The site on this DUF2513 domain-containing protein from Weissella poses a mixed chemical problem. Aliphatic side chains lie among amides and charges, on helical segments joined by a short loop, so a binder has to cover greasy surface without stranding the polar groups beside it. The binder here is a nanobody, and each chain is numbered sequentially, with no antibody numbering scheme. All structures and effects come from computed models of the interface, not from experiment.

Target sequence: MKLDYNYLRDVMIAIEAAERRVTTRLRIDGLIQSSPTLQKHSLEETYFVLTQLEDAKLADVVTSAAMDADIGQLTFAGNEFLNNIRSDKVWKSVLTKVAKTAGSASLTIVANLAQLEMSKRLGLN

Starting nanobody: QVQLQQSGGGLVQAGGSLRLSCAASGRTSSISQMGWFRQAPGKEREFVGGIRLRFNFTTYADSVRGRFTISRDDAKATVYLQMNSLKPEDTAVYYCATSSSRKVRLFEEDVDIWGQGTQVTVSS

Backbone model:
């Protein structure tokens, strides 16, 4: 399954926005129930994004083979990444650069590009 | 074509239970989701609950979560709505629905085939 970077951002926003105590963990059905955006996507697509967030250590997620997940909070790295890509202007610029230069890039490369783009817009480089 | 046959329903006192059935026939291989909507007199039709047939993933409206349960019988292409702890506000015509949509939740705009409806009346 191909990673949709825009939907990855939507899932990160849903994890951040889910109303709960900091120590409370969600199941995948609870996350989907809390977000109208996620309800319009397939279960397979949401599960795939969660596996990518887990592997990239952007969220405290444990996925299982039964199409389920145990979902904590965004990690420190996840929060930093989301803060850089929350702006559509930054995000669109990053994804356009990736598409024009290489056609695709690793999530690590995308995160680094987002940090650089945000720094540029704030006048730090 | 797909056809839906609903059964169950009727009159029950508050706190009671009812079980609705929805049997699909015809070209059922295209069905990805089945579920129920309901319409009370003078109100808009609203989502009650649904099930994705491949994964048995269920979703419920907040007003019924914990009281209503959807199950299925793969051999019969039939889904069931078990309604427990019924309240007068659950009184409505209940419609079974199917969809080929891949969305995790069943939305009214994605319904392909509607059942004929069955009346559920909950007296106080």
């Amino acid at each position: 399954m191909k990673l949709d970077y825009n939907y990855l951002r939507d899932v990160m926003i849903a994890i951040e926005a889910a109303e709960r105590r900091v120590t409370t963990r969600l199941r995948i059905d609870g996350l989907i129930q809390s977000s109208p955006t996620l309800q319009k996507h397939s279960l397979e697509e949401t599960y795939f994004v969660l596996t990518q967030l887990e592997d990239a250590k952007l969220a405290d997620v444990v996925t299982s083979a039964a199409m389920d997940a145990d979902i904590g909070q965004l990690t420190f790295a996840g929060n930093e990444f989301l803060n850089n890509i929350r702006s559509d202007k930054v995000w669109k610029s990053v994804l356009t650069k990736v598409a024009k230069t290489a056609g695709s890039a690793s999530l690590t490369i995308v995160a680094n590009l987002a940090q650089l783009e945000m720094s540029k817009r704030l006048g730090l480089n | 074509q797909v056809q839906l046959q609903q059964s169950g329903g009727g009159l029950v006192q508050a706190g009671g239970s009812l079980r609705l059935s929805c049997a699909a026939s015809g070209r059922t291989s295209s069905i990805s989701q089945m579920g129920w909507f309901r319409q009370a007199p003078g109100k808009e039709r609203e989502f009650v609950g649904g099930i994705r047939l491949r994964f048995n993933f269920t979703t419920y409206a907040d007003s019924v979560r914990g009281r209503f349960t959807i199950s299925r019988d793969d051999a019969k292409a039939t889904v069931y709505l078990q309604m427990n702890s019924l309240k007068p506000e659950d009184t409505a015509v209940y419609y079974c629905a199917t969809s080929s949509s891949r969305k995790v939740r069943l939305f009214e705009e994605d319904v392909d085939i509607w059942g004929q409806g069955t009346q559920v009346t909950v007296s106080s």

In the starting model, the nanobody's CDR2 lays Phe55 and Phe57 against a patch formed by the target's Asp29, Ile32, Leu43 and Met67. CDR3 runs along target residues 39 to 41, and framework Arg65 hydrogen-bonds to the target's Gln33. Every change is made in the nanobody, and each mutant is compared with the template, meaning the best design so far.

The F57M mutant scores far below the template. Phe57 rests on the target's Asp29, Ile32 and Leu43, and with methionine the complex cannot be modelled reliably. A flexible hydrophobic chain appears to be a poor substitute for a flat, rigid ring here.

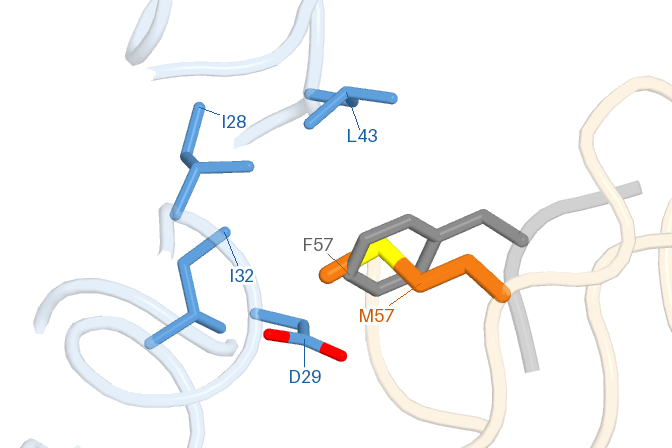
F57M beside target Ile28, Asp29, Ile32 and Leu43, with the old side chain in gray, the new one in orange and target residues in blue. Only one of the repeated predictions is pictured each time, with dashes for its possible hydrogen bonds; the text counts only contacts that most of the models share.

With R102T and V104T together in CDR3, predicted binding is reduced. Arg102 only grazes the target's His41, Ser42 and Glu44, while Val104 sits against Ile32 and Gln39 and makes a main-chain hydrogen bond with His41. The mutant has no dependable placement, and the effects of the two changes cannot be separated.

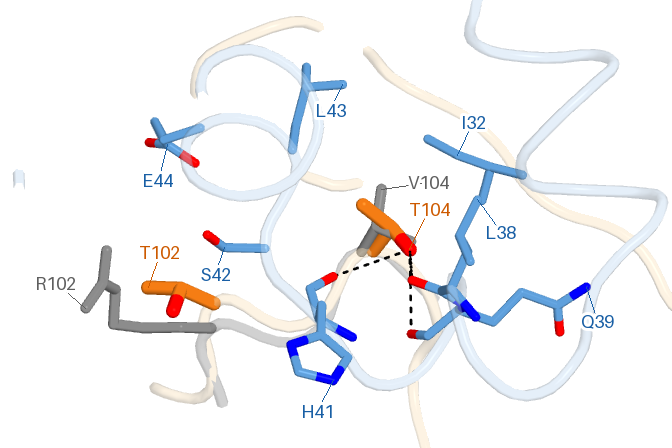
R102T and V104T near target Ile32, Gln39, His41, Ser42 and Glu44.

F107I is expected to hurt badly. Phe107, in CDR3, lies against the target's Gln39 and Lys40, whose methylene groups can offer a ring a nonpolar surface. The isoleucine mutant yields no convincing complex, suggesting that hydrophobicity alone is insufficient.

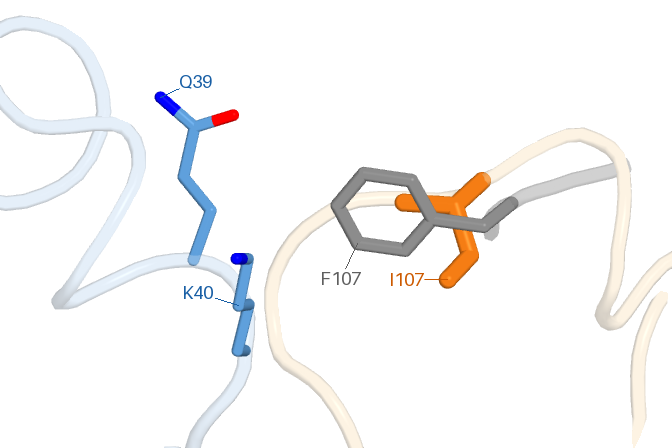
F107I with target Gln39 and Lys40.

Combining R54F and K103F gives a much poorer predicted binder. Arg54, in CDR2, brushes the target's Glu44, and Lys103, in CDR3, leans on Lys40. Exchanging both positive charges for rings leaves the binding mode uncertain, and either change could be responsible.

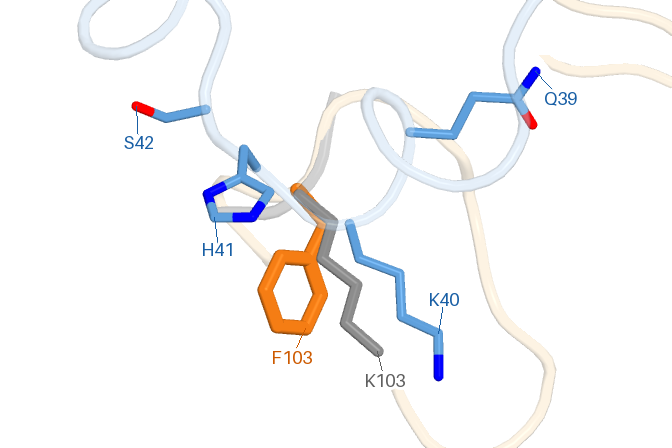
K103F near target Gln39, Lys40, His41 and Ser42.

The F55H mutant scores above the template. Phe55 touches the target's Leu43 and Met67; histidine keeps the Leu43 contact, and the framework's Asp62 gains a hydrogen bond to target Gln33. A smaller, more polar ring may suit a position close to the acidic Glu44. His55 is carried forward.

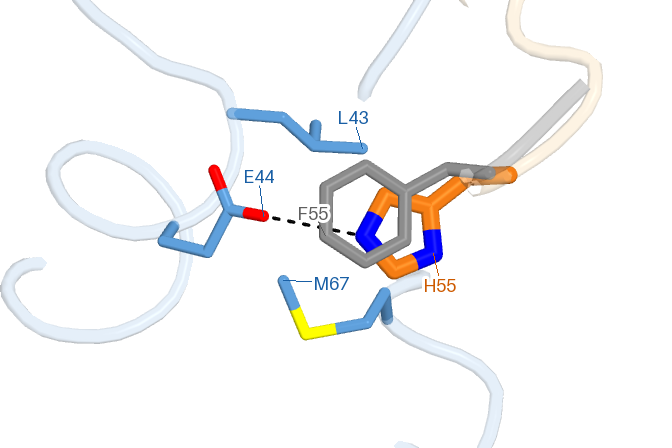
F55H among target Leu43, Glu44 and Met67.

Predicted binding is improved when R54K and V104N are made together. Lys54 gives up the salt bridge that Arg54 makes with the target's Glu44 in this template, and the nanobody's Arg52 takes it over. Asn104 retains valine's contacts with target Ile32 and Gln39 and its main-chain bonds to Gln39 and His41. It adds hydrogen bonds to the backbone of Leu38, His41, Ser42 and Leu43, and to Thr46.

An amide both donates and accepts hydrogen bonds, so it can satisfy loop peptide groups that valine can only cover. That is an attractive explanation, though this pair does not isolate it. Both changes enter the template.

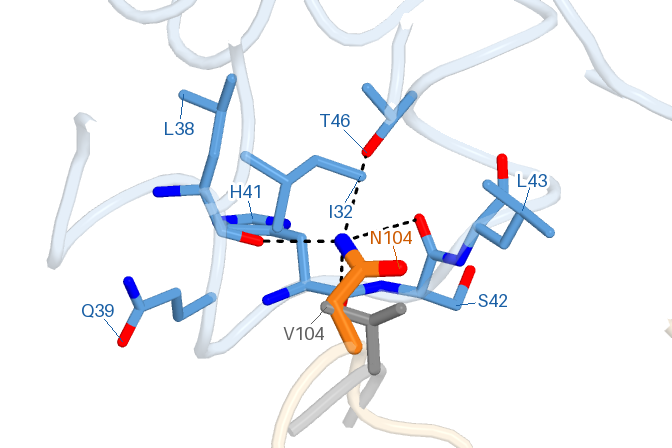
V104N with target Ile32, Leu38, Gln39, His41, Ser42, Leu43 and Thr46.

N104Q makes a far poorer predicted binder. Glutamine has the same amide, yet the model no longer settles on a complex. The extra methylene probably carries the amide past the position from which Asn104 reaches the target's loop backbone and Thr46.

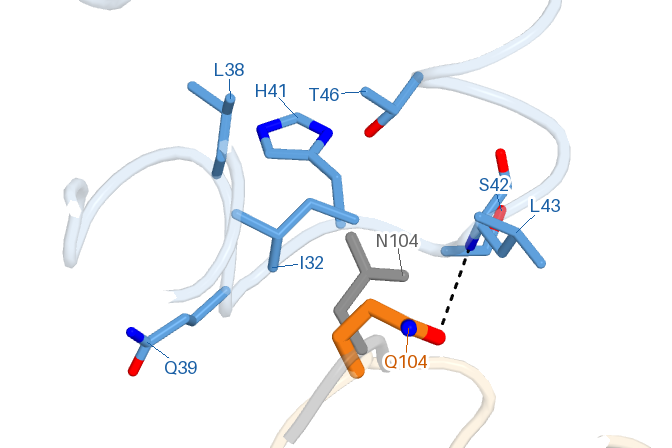
N104Q near target Leu38, His41, Ser42, Leu43 and Thr46.

The mutant carrying R102K and N104D falls well below the template. Arg102 skims the target's His41, Ser42 and Leu43, Asn104 is bonded into the same loop, and without them no trustworthy pose emerges. Aspartate lacks asparagine's side-chain donor and could place a charge near backbone carbonyls, but the lysine may equally be at fault.

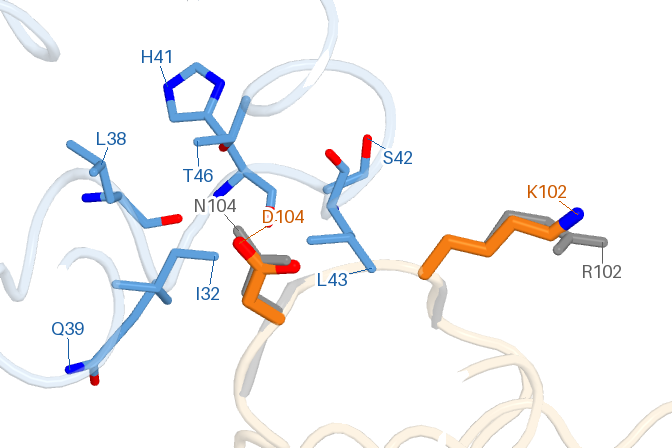
N104D and R102K near target Leu38, His41, Ser42, Leu43 and Thr46.

With K103P, predicted binding is sharply reduced. Proline still touches the target's Lys40, as lysine does, but the nanobody's Arg52 loses its salt bridge to Glu44 and Phe57 comes off Leu43. Constraining the backbone next to Asn104 may shift how the whole nanobody sits.

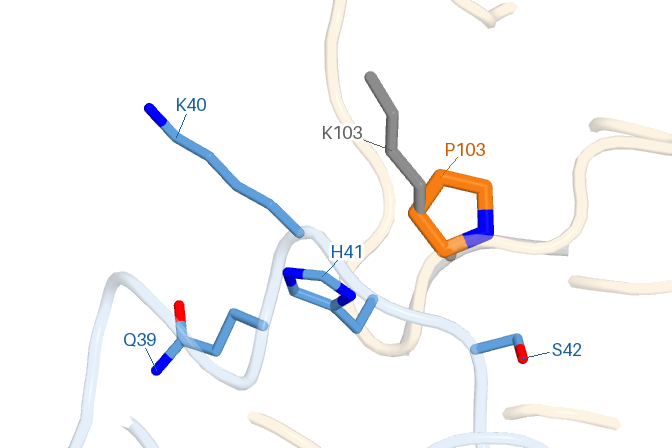
K103P beside target Gln39, Lys40, His41 and Ser42.

F57Y leaves predicted binding essentially unchanged. The ring stays on the target's Asp29 and Leu43 and trades Ile32 for Ile28, and the tyrosine hydrogen-bonds to the backbone of Met67. Meanwhile, the nanobody's Arg52 and Asp62 lose their bonds to Glu44 and Gln33. Gains and losses seem to cancel, and the template keeps phenylalanine.

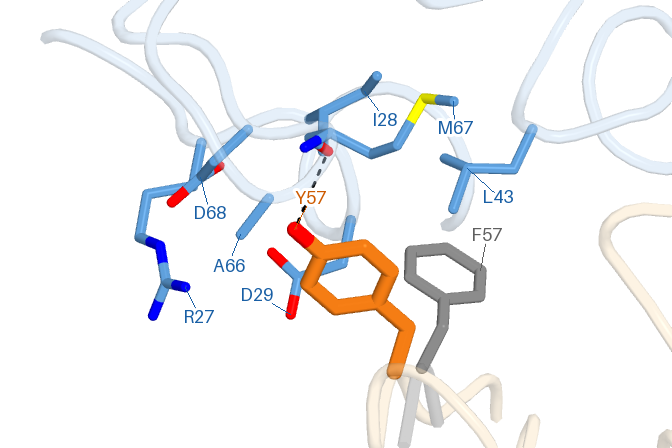
F57Y among target Ile28, Asp29, Leu43 and Met67.

The N104F mutant scores far below the template. The ring contacts the target's Asp29, Ile32, Gln39 and Leu43, and the main-chain bonds survive, but asparagine's side-chain hydrogen bonds are gone. The nanobody's Phe57 also leaves Ile32, and Arg52 and Asp62 lose their target partners. Nonpolar bulk apparently cannot replace the polar fit, and may crowd its neighbours.

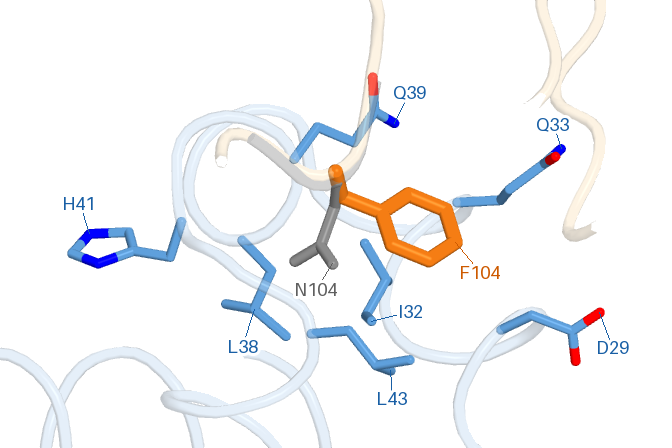
N104F with target Asp29, Ile32, Gln39, His41 and Leu43.

Q33T, in the nanobody's CDR1, is expected to help. Neither glutamine nor threonine makes a persistent contact with the target, so the contacts do not explain the gain. An indirect effect on loop conformation is possible. Thr33 joins the template.

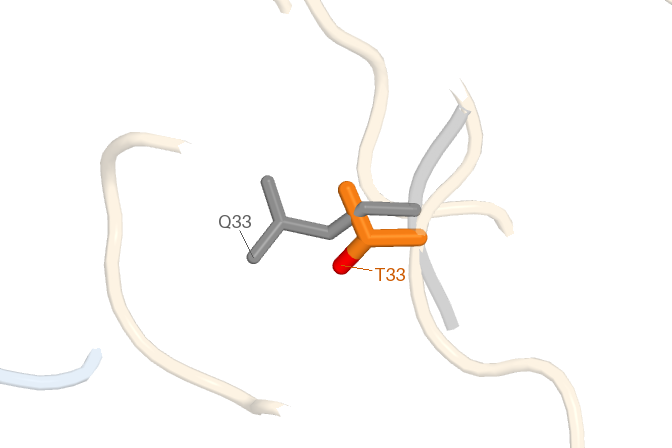
Q33T in the nanobody, with no target residue close enough to be drawn.

For R105L, predicted binding drops steeply. Arg105, in CDR3, lies along the target's Gln39 and forms a main-chain hydrogen bond with it. Leucine could in principle keep that bond, but the mutant cannot be placed with confidence, which suggests that the long, charged side chain matters too.

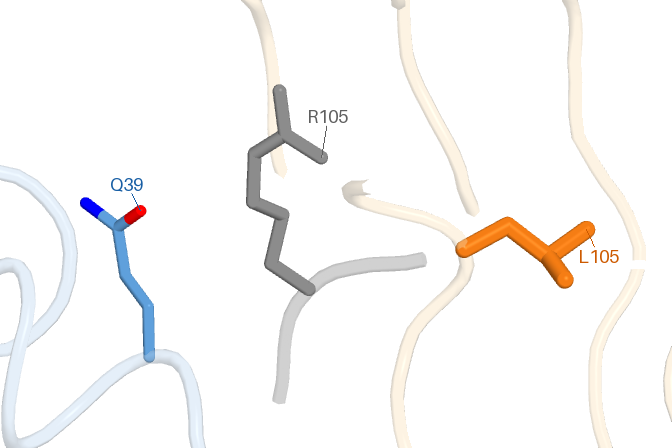
R105L laid onto the template's pose, beside target Gln39.

F107P gives a poorer predicted binder. Phenylalanine covers the target's Gln39 and Lys40, whereas proline has no lasting contact with the target. Taken with the isoleucine result, this points to a need for the reach and broad face of the aromatic ring.

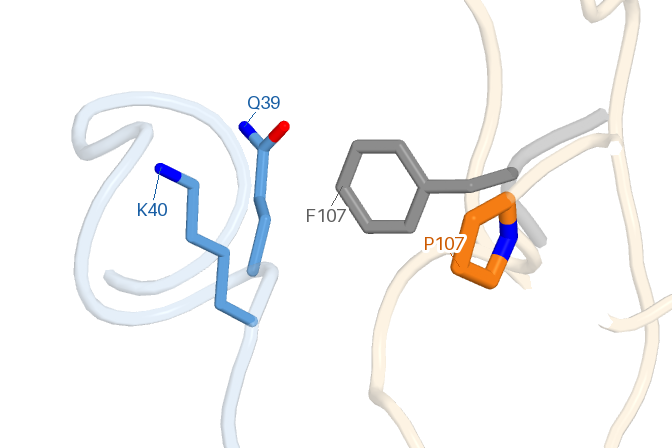
F107P with target Gln39 and Lys40.

R102K on its own is expected to hurt considerably. Arg102 makes only glancing contact with the target's His41, Ser42 and Leu43; lysine makes none that holds, and the nanobody adopts a different pose. Such light contacts hardly explain the loss, so arginine may help to shape CDR3. This also means that the earlier R102K and N104D result cannot be pinned on aspartate.

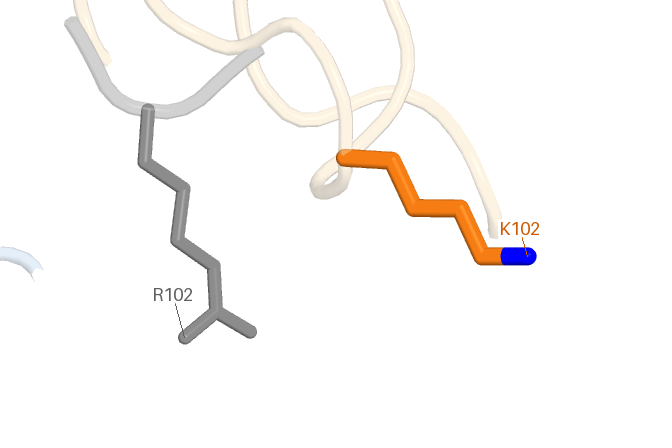
R102K with the template laid onto the mutant's pose and no target residue close enough to be drawn.

The F57R mutant is a much poorer predicted binder. Arginine keeps contact with the target's Asp29 and Leu43, forms a salt bridge to Asp29 and hydrogen-bonds to the backbone of Ala66 and Met67. However, the Ile32 contact goes, as does the bond from the nanobody's Asp62 to target Gln33. Tyrosine loses these too at no net cost, so the likelier distinction is the aromatic ring, which both arginine and methionine lack.

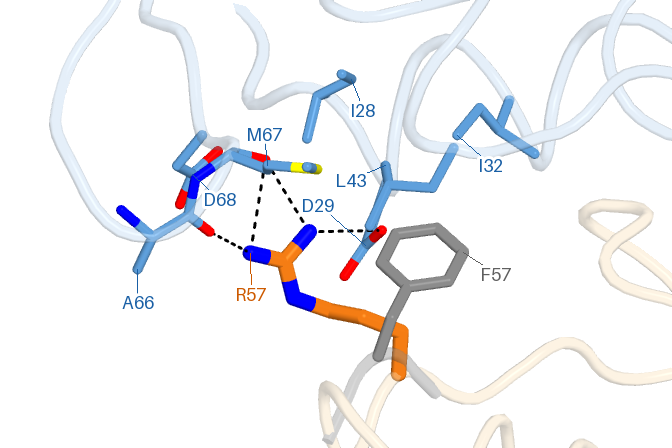
F57R among target Asp29, Ile32, Leu43, Ala66 and Met67.

N104V, which restores the starting residue, scores far below the template. Valine cannot supply Asn104's side-chain hydrogen bonds to the target's loop and Thr46, and the complex becomes too uncertain to interpret. Because Lys54 stays in place, this supports asparagine as a real contributor to the earlier paired gain.

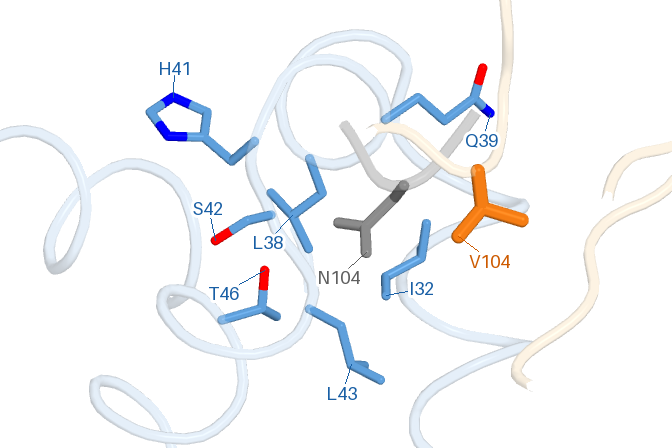
N104V laid onto the template's pose, near target Leu38, His41, Leu43 and Thr46.

The best design carries Q33T, R54K, F55H and V104N. It scores far above the starting nanobody, and its interface is modelled with confidence. In this model, His55 touches both Leu43 and Met67 of the target and also hydrogen-bonds to Glu44.

Final nanobody: QVQLQQSGGGLVQAGGSLRLSCAASGRTSSISTMGWFRQAPGKEREFVGGIRLKHNFTTYADSVRGRFTISRDDAKATVYLQMNSLKPEDTAVYYCATSSSRKNRLFEEDVDIWGQGTQVTVSS

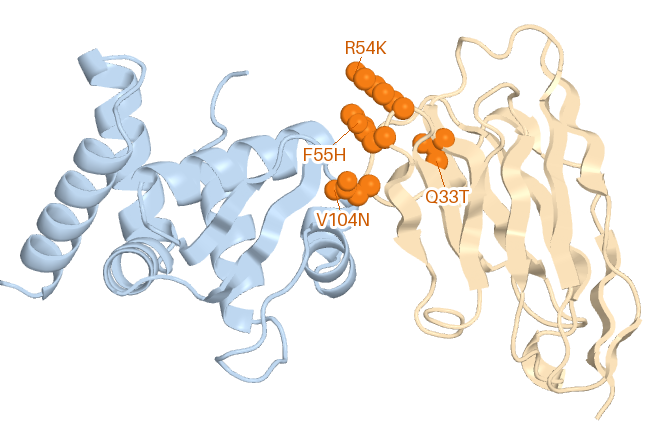
The whole final complex, with the target in pale blue, the nanobody in pale orange and the side chains that differ from the start as orange spheres.

For this target, the predictions favor a small neutral amide, asparagine, at nanobody position 104, bonded to the target's backbone around residues 38 to 43 and to Thr46. They favor aromatic rings on either side: phenylalanine or tyrosine at 57 over target Asp29 and Leu43, and phenylalanine at 107 over Gln39 and Lys40. Histidine suits position 55, where the target's nonpolar patch meets Glu44. Around these, the nanobody's Arg52 pairs with Glu44, and its Tyr60, Asp62 and Arg65 meet target Gln33, though none of those nanobody positions is varied here.

The models also prefer keeping Arg102, Lys103 and Arg105 in CDR3, and threonine at nanobody position 33, for reasons the contacts explain only partly or not at all. They disfavor longer or nonpolar side chains at 104, proline at 103, and giving up the ring at 57 or 107, even in exchange for a salt bridge at 57.